Interface mutations in a minibinder against a proteic killer suppression protein

The starting design is a 77-residue minibinder with four strands and two helices, modelled against the proteic killer suppression protein from Chitinophagaceae. Every structure and outcome here is computed, and none is measured.

Target sequence: MEIVFKNQELEDIFRTGKETGKPRYGQVIVKAFVKTVIILKRAPNTMLLTKLRSLHFEALKHDLKGYHSVRVNDQYRLVFKVVKKGLKVRIMVETIEIYSLEDYH

Starting binder sequence: EEEVVATLDENGDVSVNRLRAEGKRVTVRQYVADREALEREKEKAREFEEEVSGPENEIEYDVYYATEEELEELLNQ

The predicted pose of the binder on its target:
Amino acid sequence: MEIVFKNQELEDIFRTGKETGKPRYGQVIVKAFVKTVIILKRAPNTMLLTKLRSLHFEALKHDLKGYHSVRVNDQYRLVFKVVKKGLKVRIMVETIEIYSLEDYH
Amino acid sequence: EEEVVATLDENGDVSVNRLRAEGKRVTVRQYVADREALEREKEKAREFEEEVSGPENEIEYDVYYATEEELEELLNQ
């Protein structure tokens, strides 16, 4: 799927594999985040994401209605929008718009 | 339990995916009508399989050539 970053810090981390300046997440979380984005990038569609139990792909509610998340690890989730575009009969393009990497609390 | 999904990639190549899930086991059979797209999609599938594989997911991702007529038949099942 196509990946678009709405978060410059996360885009920089994905492109370089590391944090710039003072670490916010640490290397373990950064590696898990990069791996998670690669999974989303290489996945053919979101229907496949629903079948991968370890991802915990889910629609978010309330103040995050219209967003989805997947598990990065036990502490963090990746929050994104799924943008769907029908081009022709039964052919879809899905774009993942990445917004944040959040602690579960 | 089998899903059929048609998607378009960044190169304008259409593929049809047959998705099957039984617990942790996920099977993807992807069909493409372009011989050059076939090799690209095989590499993508191998990389995806490597990234996703683990104790919680058992993925089998295979990519096949199919004619445009065969793709249409898969979509009309």

The binder's strands lay V5, L19, V26 and V28 across a target helix bearing M47, L48 and K51, with binder N17 against the nearby loop residue P44 of the target. The binder's first helix brings E47, F48 and V52 to the target surface around I39 and R42. Its first strand pairs with the target backbone at M92, and its second helix reaches target R90. This design is the current lead at the outset.

The first variant changes A to I at position 6, G to Q at position 23, V to A at position 26 and L to D at position 75. In the current lead, A6 grazes target residues R90 to M92, G23 grazes R53, V26 rests on K51 and L52, and L75 contacts R90. The combination is computed to be strongly unfavorable. No reliable binding pose emerges, so contacts cannot show which mutation is responsible.

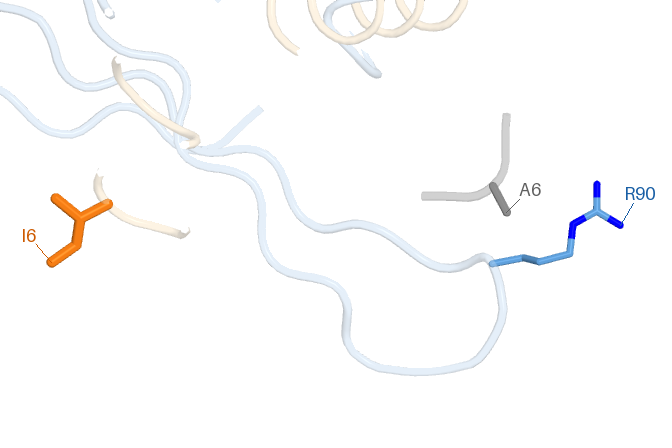
A to I at position 6 near target R90, overlaid on the earlier design's pose, with the old side chain gray, the new one orange and target residues blue. Dashes in these pictures mark polar contacts in a single prediction; the discussion ignores those that don't recur across predictions.

The next variant changes A to E at position 6, where the first-strand alanine only skims target R90, I91 and M92. The computed effect is neutral. E6 forms a salt bridge with target R90 and lies against I91, but the cost of taking water from the charges may offset that gain.

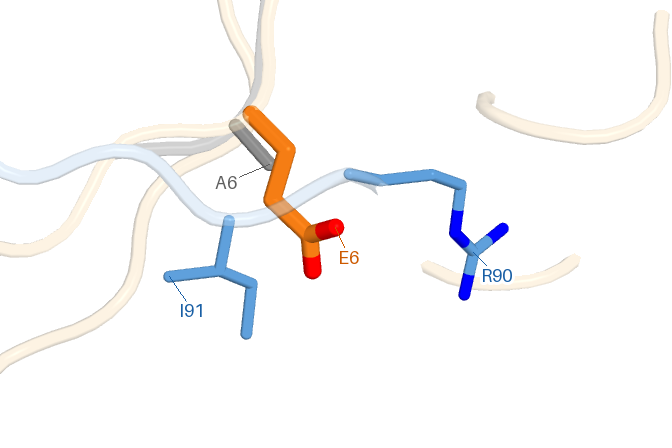
A to E at position 6, with target R90 and I91.

On the second strand, N to F at position 17 replaces an asparagine resting on target P44. This mutation is computed to be favorable and becomes part of the current lead. F17 keeps the same partner, and an aromatic face probably suits the nonpolar proline ring better than an amide does. Elsewhere, binder T7 gains contact with target N45, and binder E51 takes over from E47 in the salt bridge to target R42.

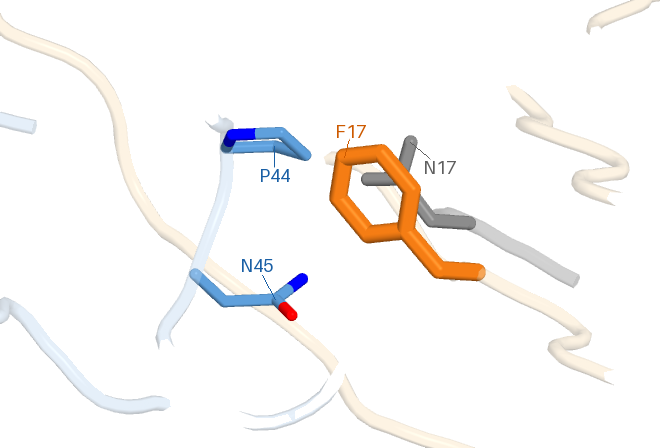
N to F at position 17, with target P44 and N45.

Another variant combines A to E at position 6, F to L at position 17, L to Y at position 19 and V to M at position 52. On the target, the original residues touch I91 and the M92 backbone, P44, M47 and L48, and I39, respectively. The result is computed to be highly unfavorable. The binder cannot be placed with confidence, leaving the cause unresolved.

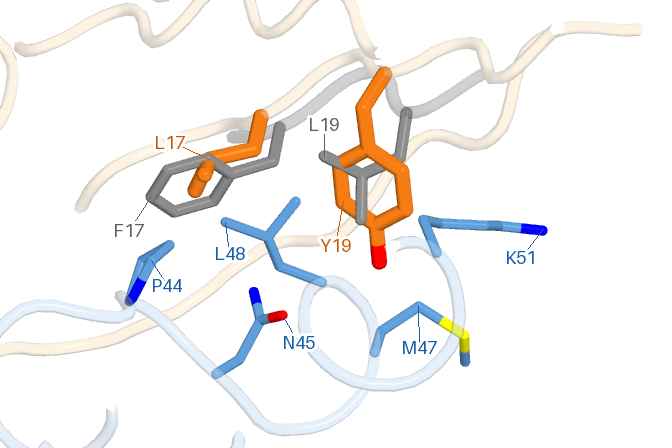
L to Y at position 19 and F to L at position 17, with target P44, M47 and L48.

L to N at position 19 alters the second-strand leucine that covers target M47 and L48. It is computed to be unfavorable. N19 touches target M47 and K51, and binder T7 loses target N45, although binder E3 gains a salt bridge to K51. A polar amide is probably a poor match for this largely nonpolar patch.

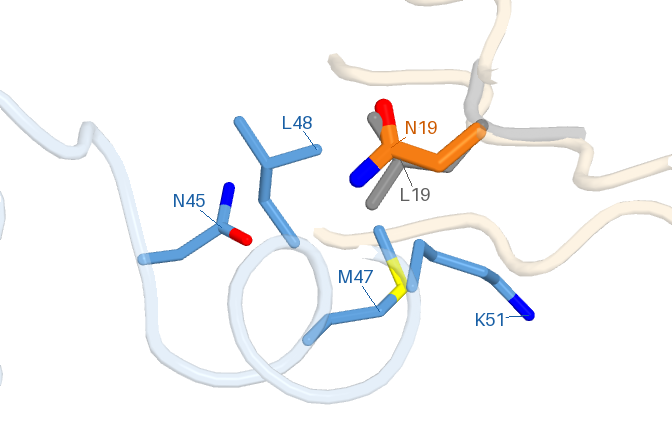
L to N at position 19, with target M47, L48 and K51.

On the same strand, V to R at position 14 replaces a valine that now only brushes target I91. The change is computed to be neutral. R14 is equally marginal, which suggests that the position contributes little, though binder L8 loses contact with target V93.

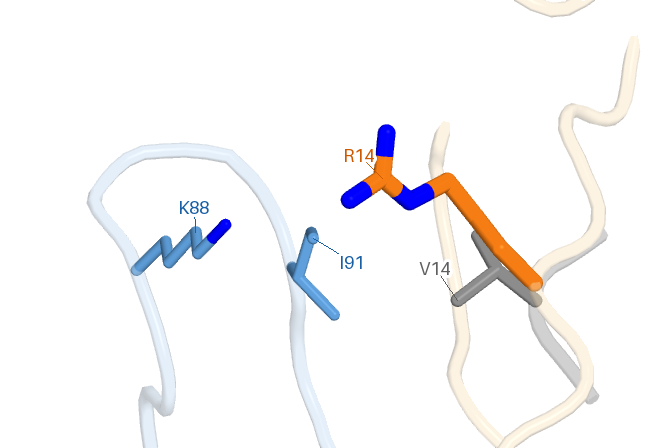
V to R at position 14, with target K88 and I91.

F to Y at position 17 is next paired with F to W at position 48, E to D at position 51 and E to H at position 56. Binder F17 meets target P44, F48 meets R42, A43 and L48, and E56 meets S54, while binder E51 lies on target I38 and I39 and pairs with R42. Together the mutations are computed to be strongly unfavorable. W48 adds contact with target L52 and a hydrogen bond to the I39 backbone, Y17 and H56 keep their partners, and D51 retains only the salt bridge. Lost packing by the shorter acid or crowding by tryptophan could contribute.

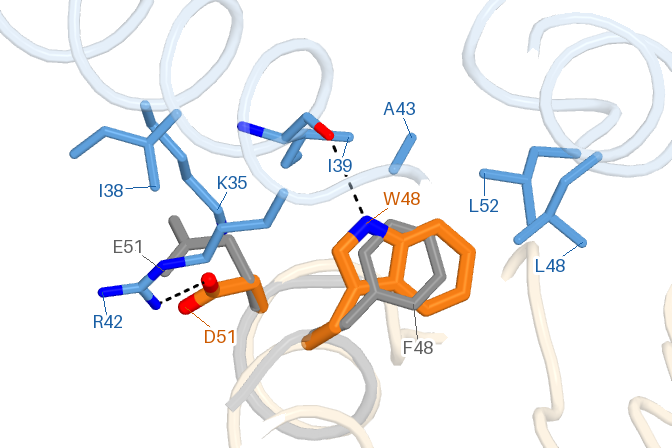
F to W at position 48 and E to D at position 51, with target I38, I39, R42 and L52.

The following variant changes T to R at position 7, L to I at position 8, L to Y at position 19 and Y to W at position 61. Beforehand, T7 touches target N45, L8 touches L87 and V93 and bonds to the M92 backbone, L19 covers M47 and L48, and Y61 skims P44 and L48. The computed outcome is unfavorable. Y19 adds a hydrogen bond to target N45, R7 and W61 settle against P44, and I8 meets L87 and I91. However, binder positions 6 and 8 lose their backbone bonds to target M92, so disrupted strand pairing may outweigh the gains.

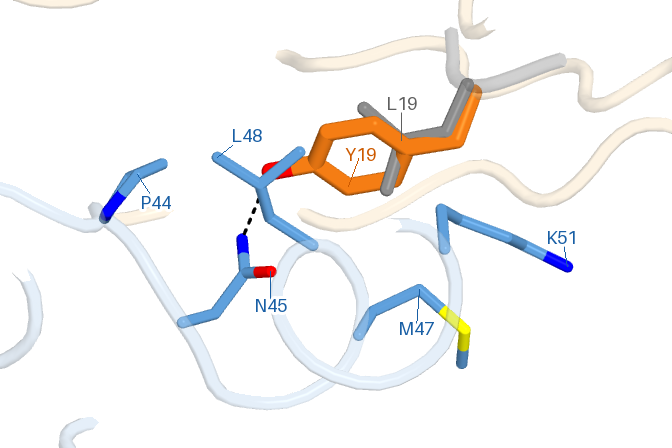
L to Y at position 19, with target N45, M47 and L48.

E to Y at position 3 replaces a first-strand glutamate lying against target M47. This is computed to be unfavorable. Y3 touches target M47 and K51, and the backbone of binder G23 gains a hydrogen bond to target R53. These contacts do not explain the result, though removing a negative charge near K51 may matter.

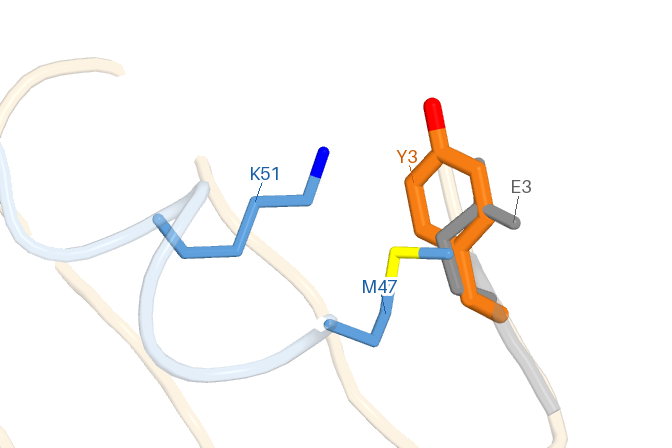
E to Y at position 3, with target M47 and K51.

Next come A to E at position 6, S to I at position 15, F to L at position 17 and V to M at position 52. Binder A6 contacts target I91 and M92, F17 contacts P44, V52 contacts I39, and S15 has no consistent partner. The set is computed to be unfavorable. E6 pairs with target R90, M52 extends to L52 and L55, L17 stays on P44, and I15 remains unengaged. Possible causes include the missing aromatic ring at position 17 and the loss of binder E51's contacts with target I38 and R42.

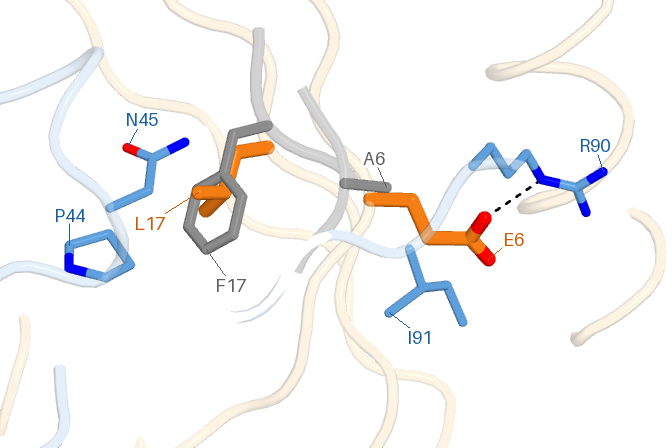
A to E at position 6 and F to L at position 17, with target P44, R90 and I91.

A further variant changes L to F at position 19, K to M at position 24, E to R at position 47 and L to Y at position 75. In the current lead, L19 covers target M47 and L48, K24 grazes R53, E47 lies along R42, and the L75 backbone bonds to R90. It is computed to be very unfavorable. F19 adds target N45, M24 has no lasting contact, and Y75 rests on R90. Binder R47 stays beside target R42, making charge repulsion a plausible contributor, although it is not tested alone.

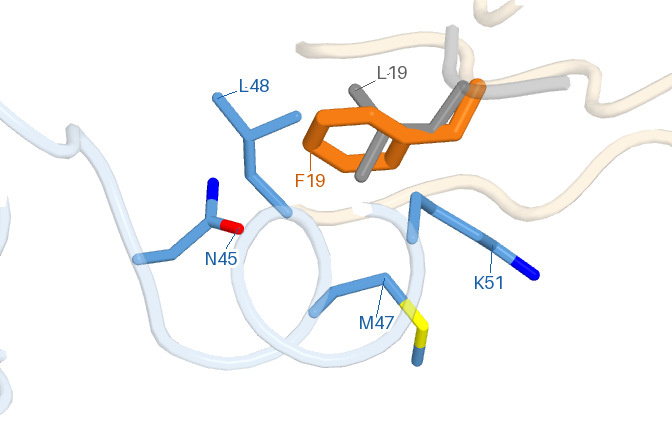
L to F at position 19, with target N45, M47 and L48.

In the second helix, L to E at position 75 alters a residue whose backbone hydrogen-bonds to target R90. The computed effect is neutral. E75 only brushes R90, so a nearby opposite charge does not by itself produce a salt bridge.

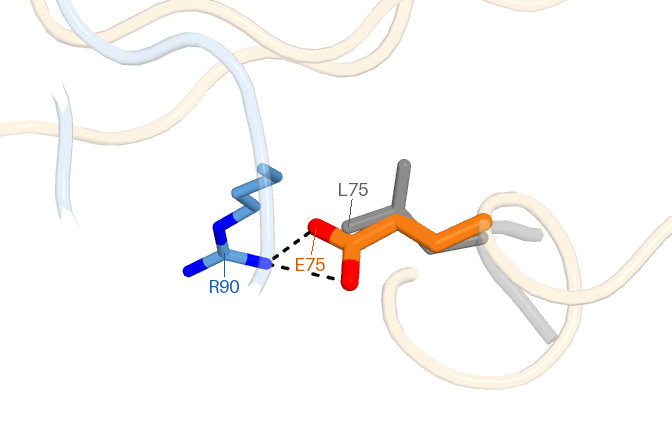
L to E at position 75, with target R90.

L to I at position 19 moves the branch point of the side chain on target M47 and L48. Computed to be favorable, it joins F17 in the current lead. I19 has the same partners, so the contacts do not explain the gain. The preference of beta-branched residues for strands is one possible reason.

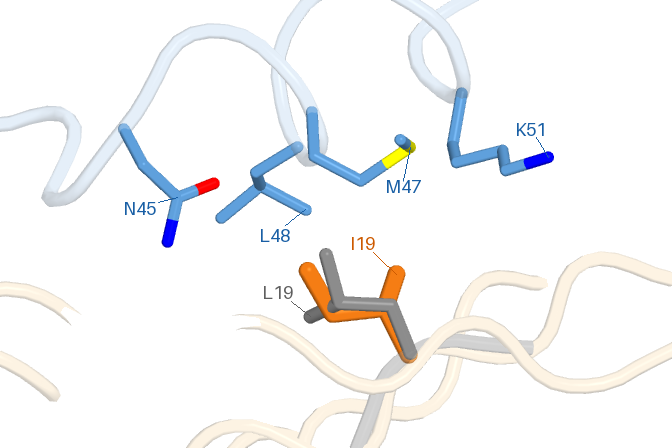
L to I at position 19, with target M47 and L48.

The next variant changes E to Q at position 1, A to E at position 6, I to A at position 19 and L to A at position 75. Binder E1 has no regular partner, A6 meets target I91 and the M92 backbone, I19 covers M47 and L48, and the L75 backbone bonds to R90. The combination is computed to be favorable, and all four mutations enter the current lead. E6 forms a salt bridge with target R90 while keeping the M92 bond, A19 touches M47 and K51, and Q1 and A75 graze K51 and R90, respectively. Binder E51 gains a salt bridge and a backbone hydrogen bond to target K35, while binder L8 loses its bond to M92. Added charge pairing may help, but no single mutation can be credited, and E6 alone was neutral earlier.

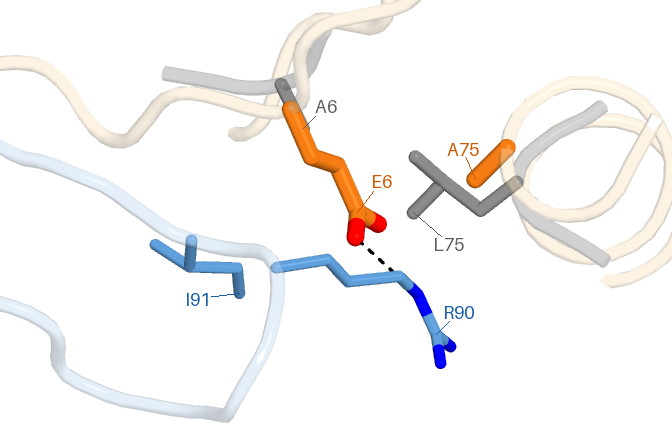
A to E at position 6 and L to A at position 75, with target R90 and I91.

Another combination is E to M at position 51, E to F at position 56, Y to I at position 61 and E to V at position 72. Binder E51 forms salt bridges with target K35 and R42, E72 pairs with R90, E56 touches S54, and Y61 skims P44 and L48. The outcome is computed to be strongly unfavorable. M51 still lies on target I38, I39 and R42, while the other new residues make little or no contact. Losing the salt bridges is a likely cause.

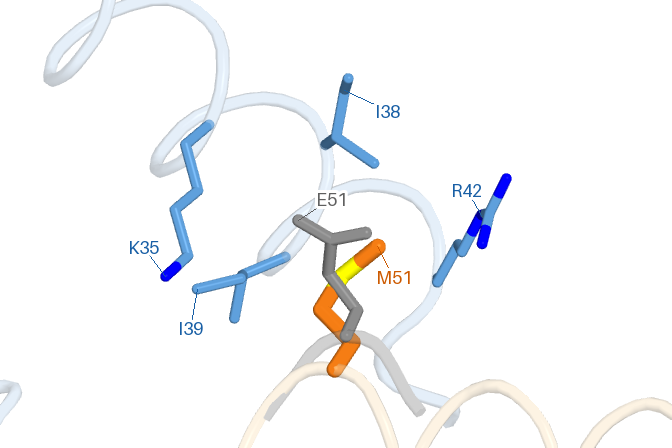
E to M at position 51, with target K35, I38, I39 and R42.

E to D at position 47 shortens a helical residue that lies against target R42 and bonds to it through the binder backbone. This is computed to be neutral. D47 preserves both interactions, suggesting that the acid's length matters little here.

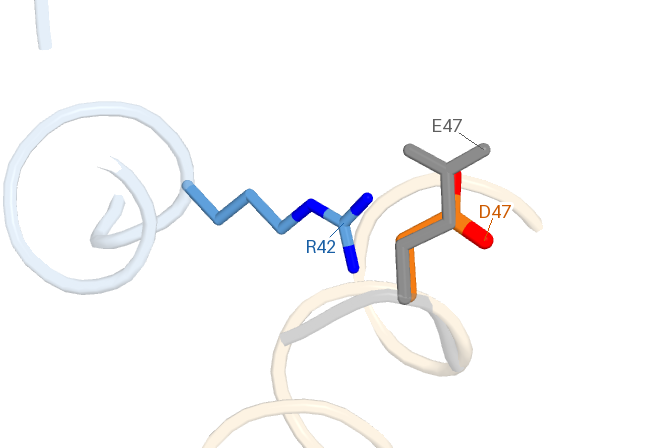
E to D at position 47, with target R42.

F to N at position 17 restores the starting residue in place of the ring on target P44. The reversal is computed to be strongly unfavorable. N17 only grazes target P44, N45 and M47, binder E6 loses its backbone bond to target M92, and binder E51 loses target K35. The ring therefore appears to help seat the wider interface.

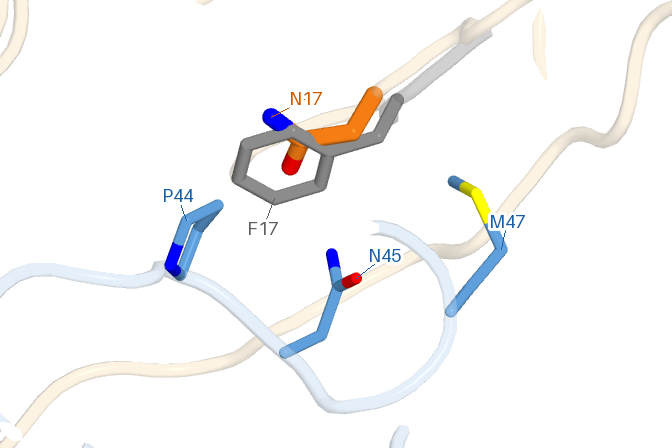
F to N at position 17, with target P44, N45 and M47.

The best design overall carries Q1, E6, F17, A19 and A75. It is computed to be far more favorable than the start, and its interface is predicted with confidence.

Final binder sequence: QEEVVETLDENGDVSVFRARAEGKRVTVRQYVADREALEREKEKAREFEEEVSGPENEIEYDVYYATEEELEELANQ

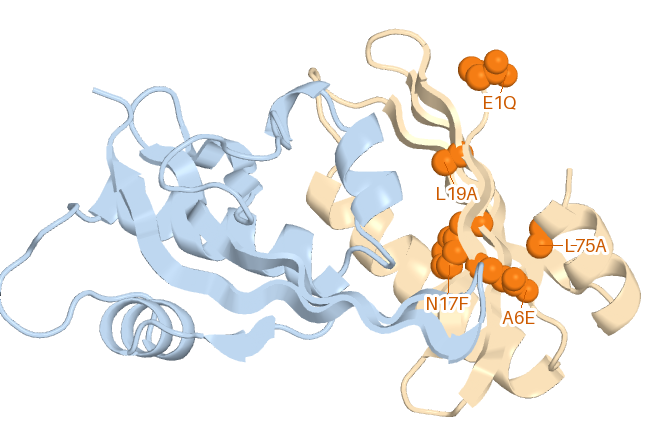
The final complex, with the target pale blue, the binder pale orange and side chains that differ from the start as orange spheres.

The predictions favor a binder with a nonpolar center flanked by acids. The clearest preference is phenylalanine at position 17 against target P44. Position 19, beside target M47, suits a compact nonpolar residue: isoleucine helps alone, alanine works in combination, and asparagine hurts, while aromatics appear only in unfavorable combinations. The best design also retains V5, V26, V28, F48 and V52 against the target helices and pairs its first strand with the target M92 backbone.

Around this center, the predictions favor binder E3 facing target K51, E6 and E72 facing R90, E51 spanning K35 and R42, and either acid at position 47. They argue against amides at positions 17 and 19 and, mostly from combined mutations, against removing these acids, disrupting the strand pairing or adding bulk merely to gain contacts.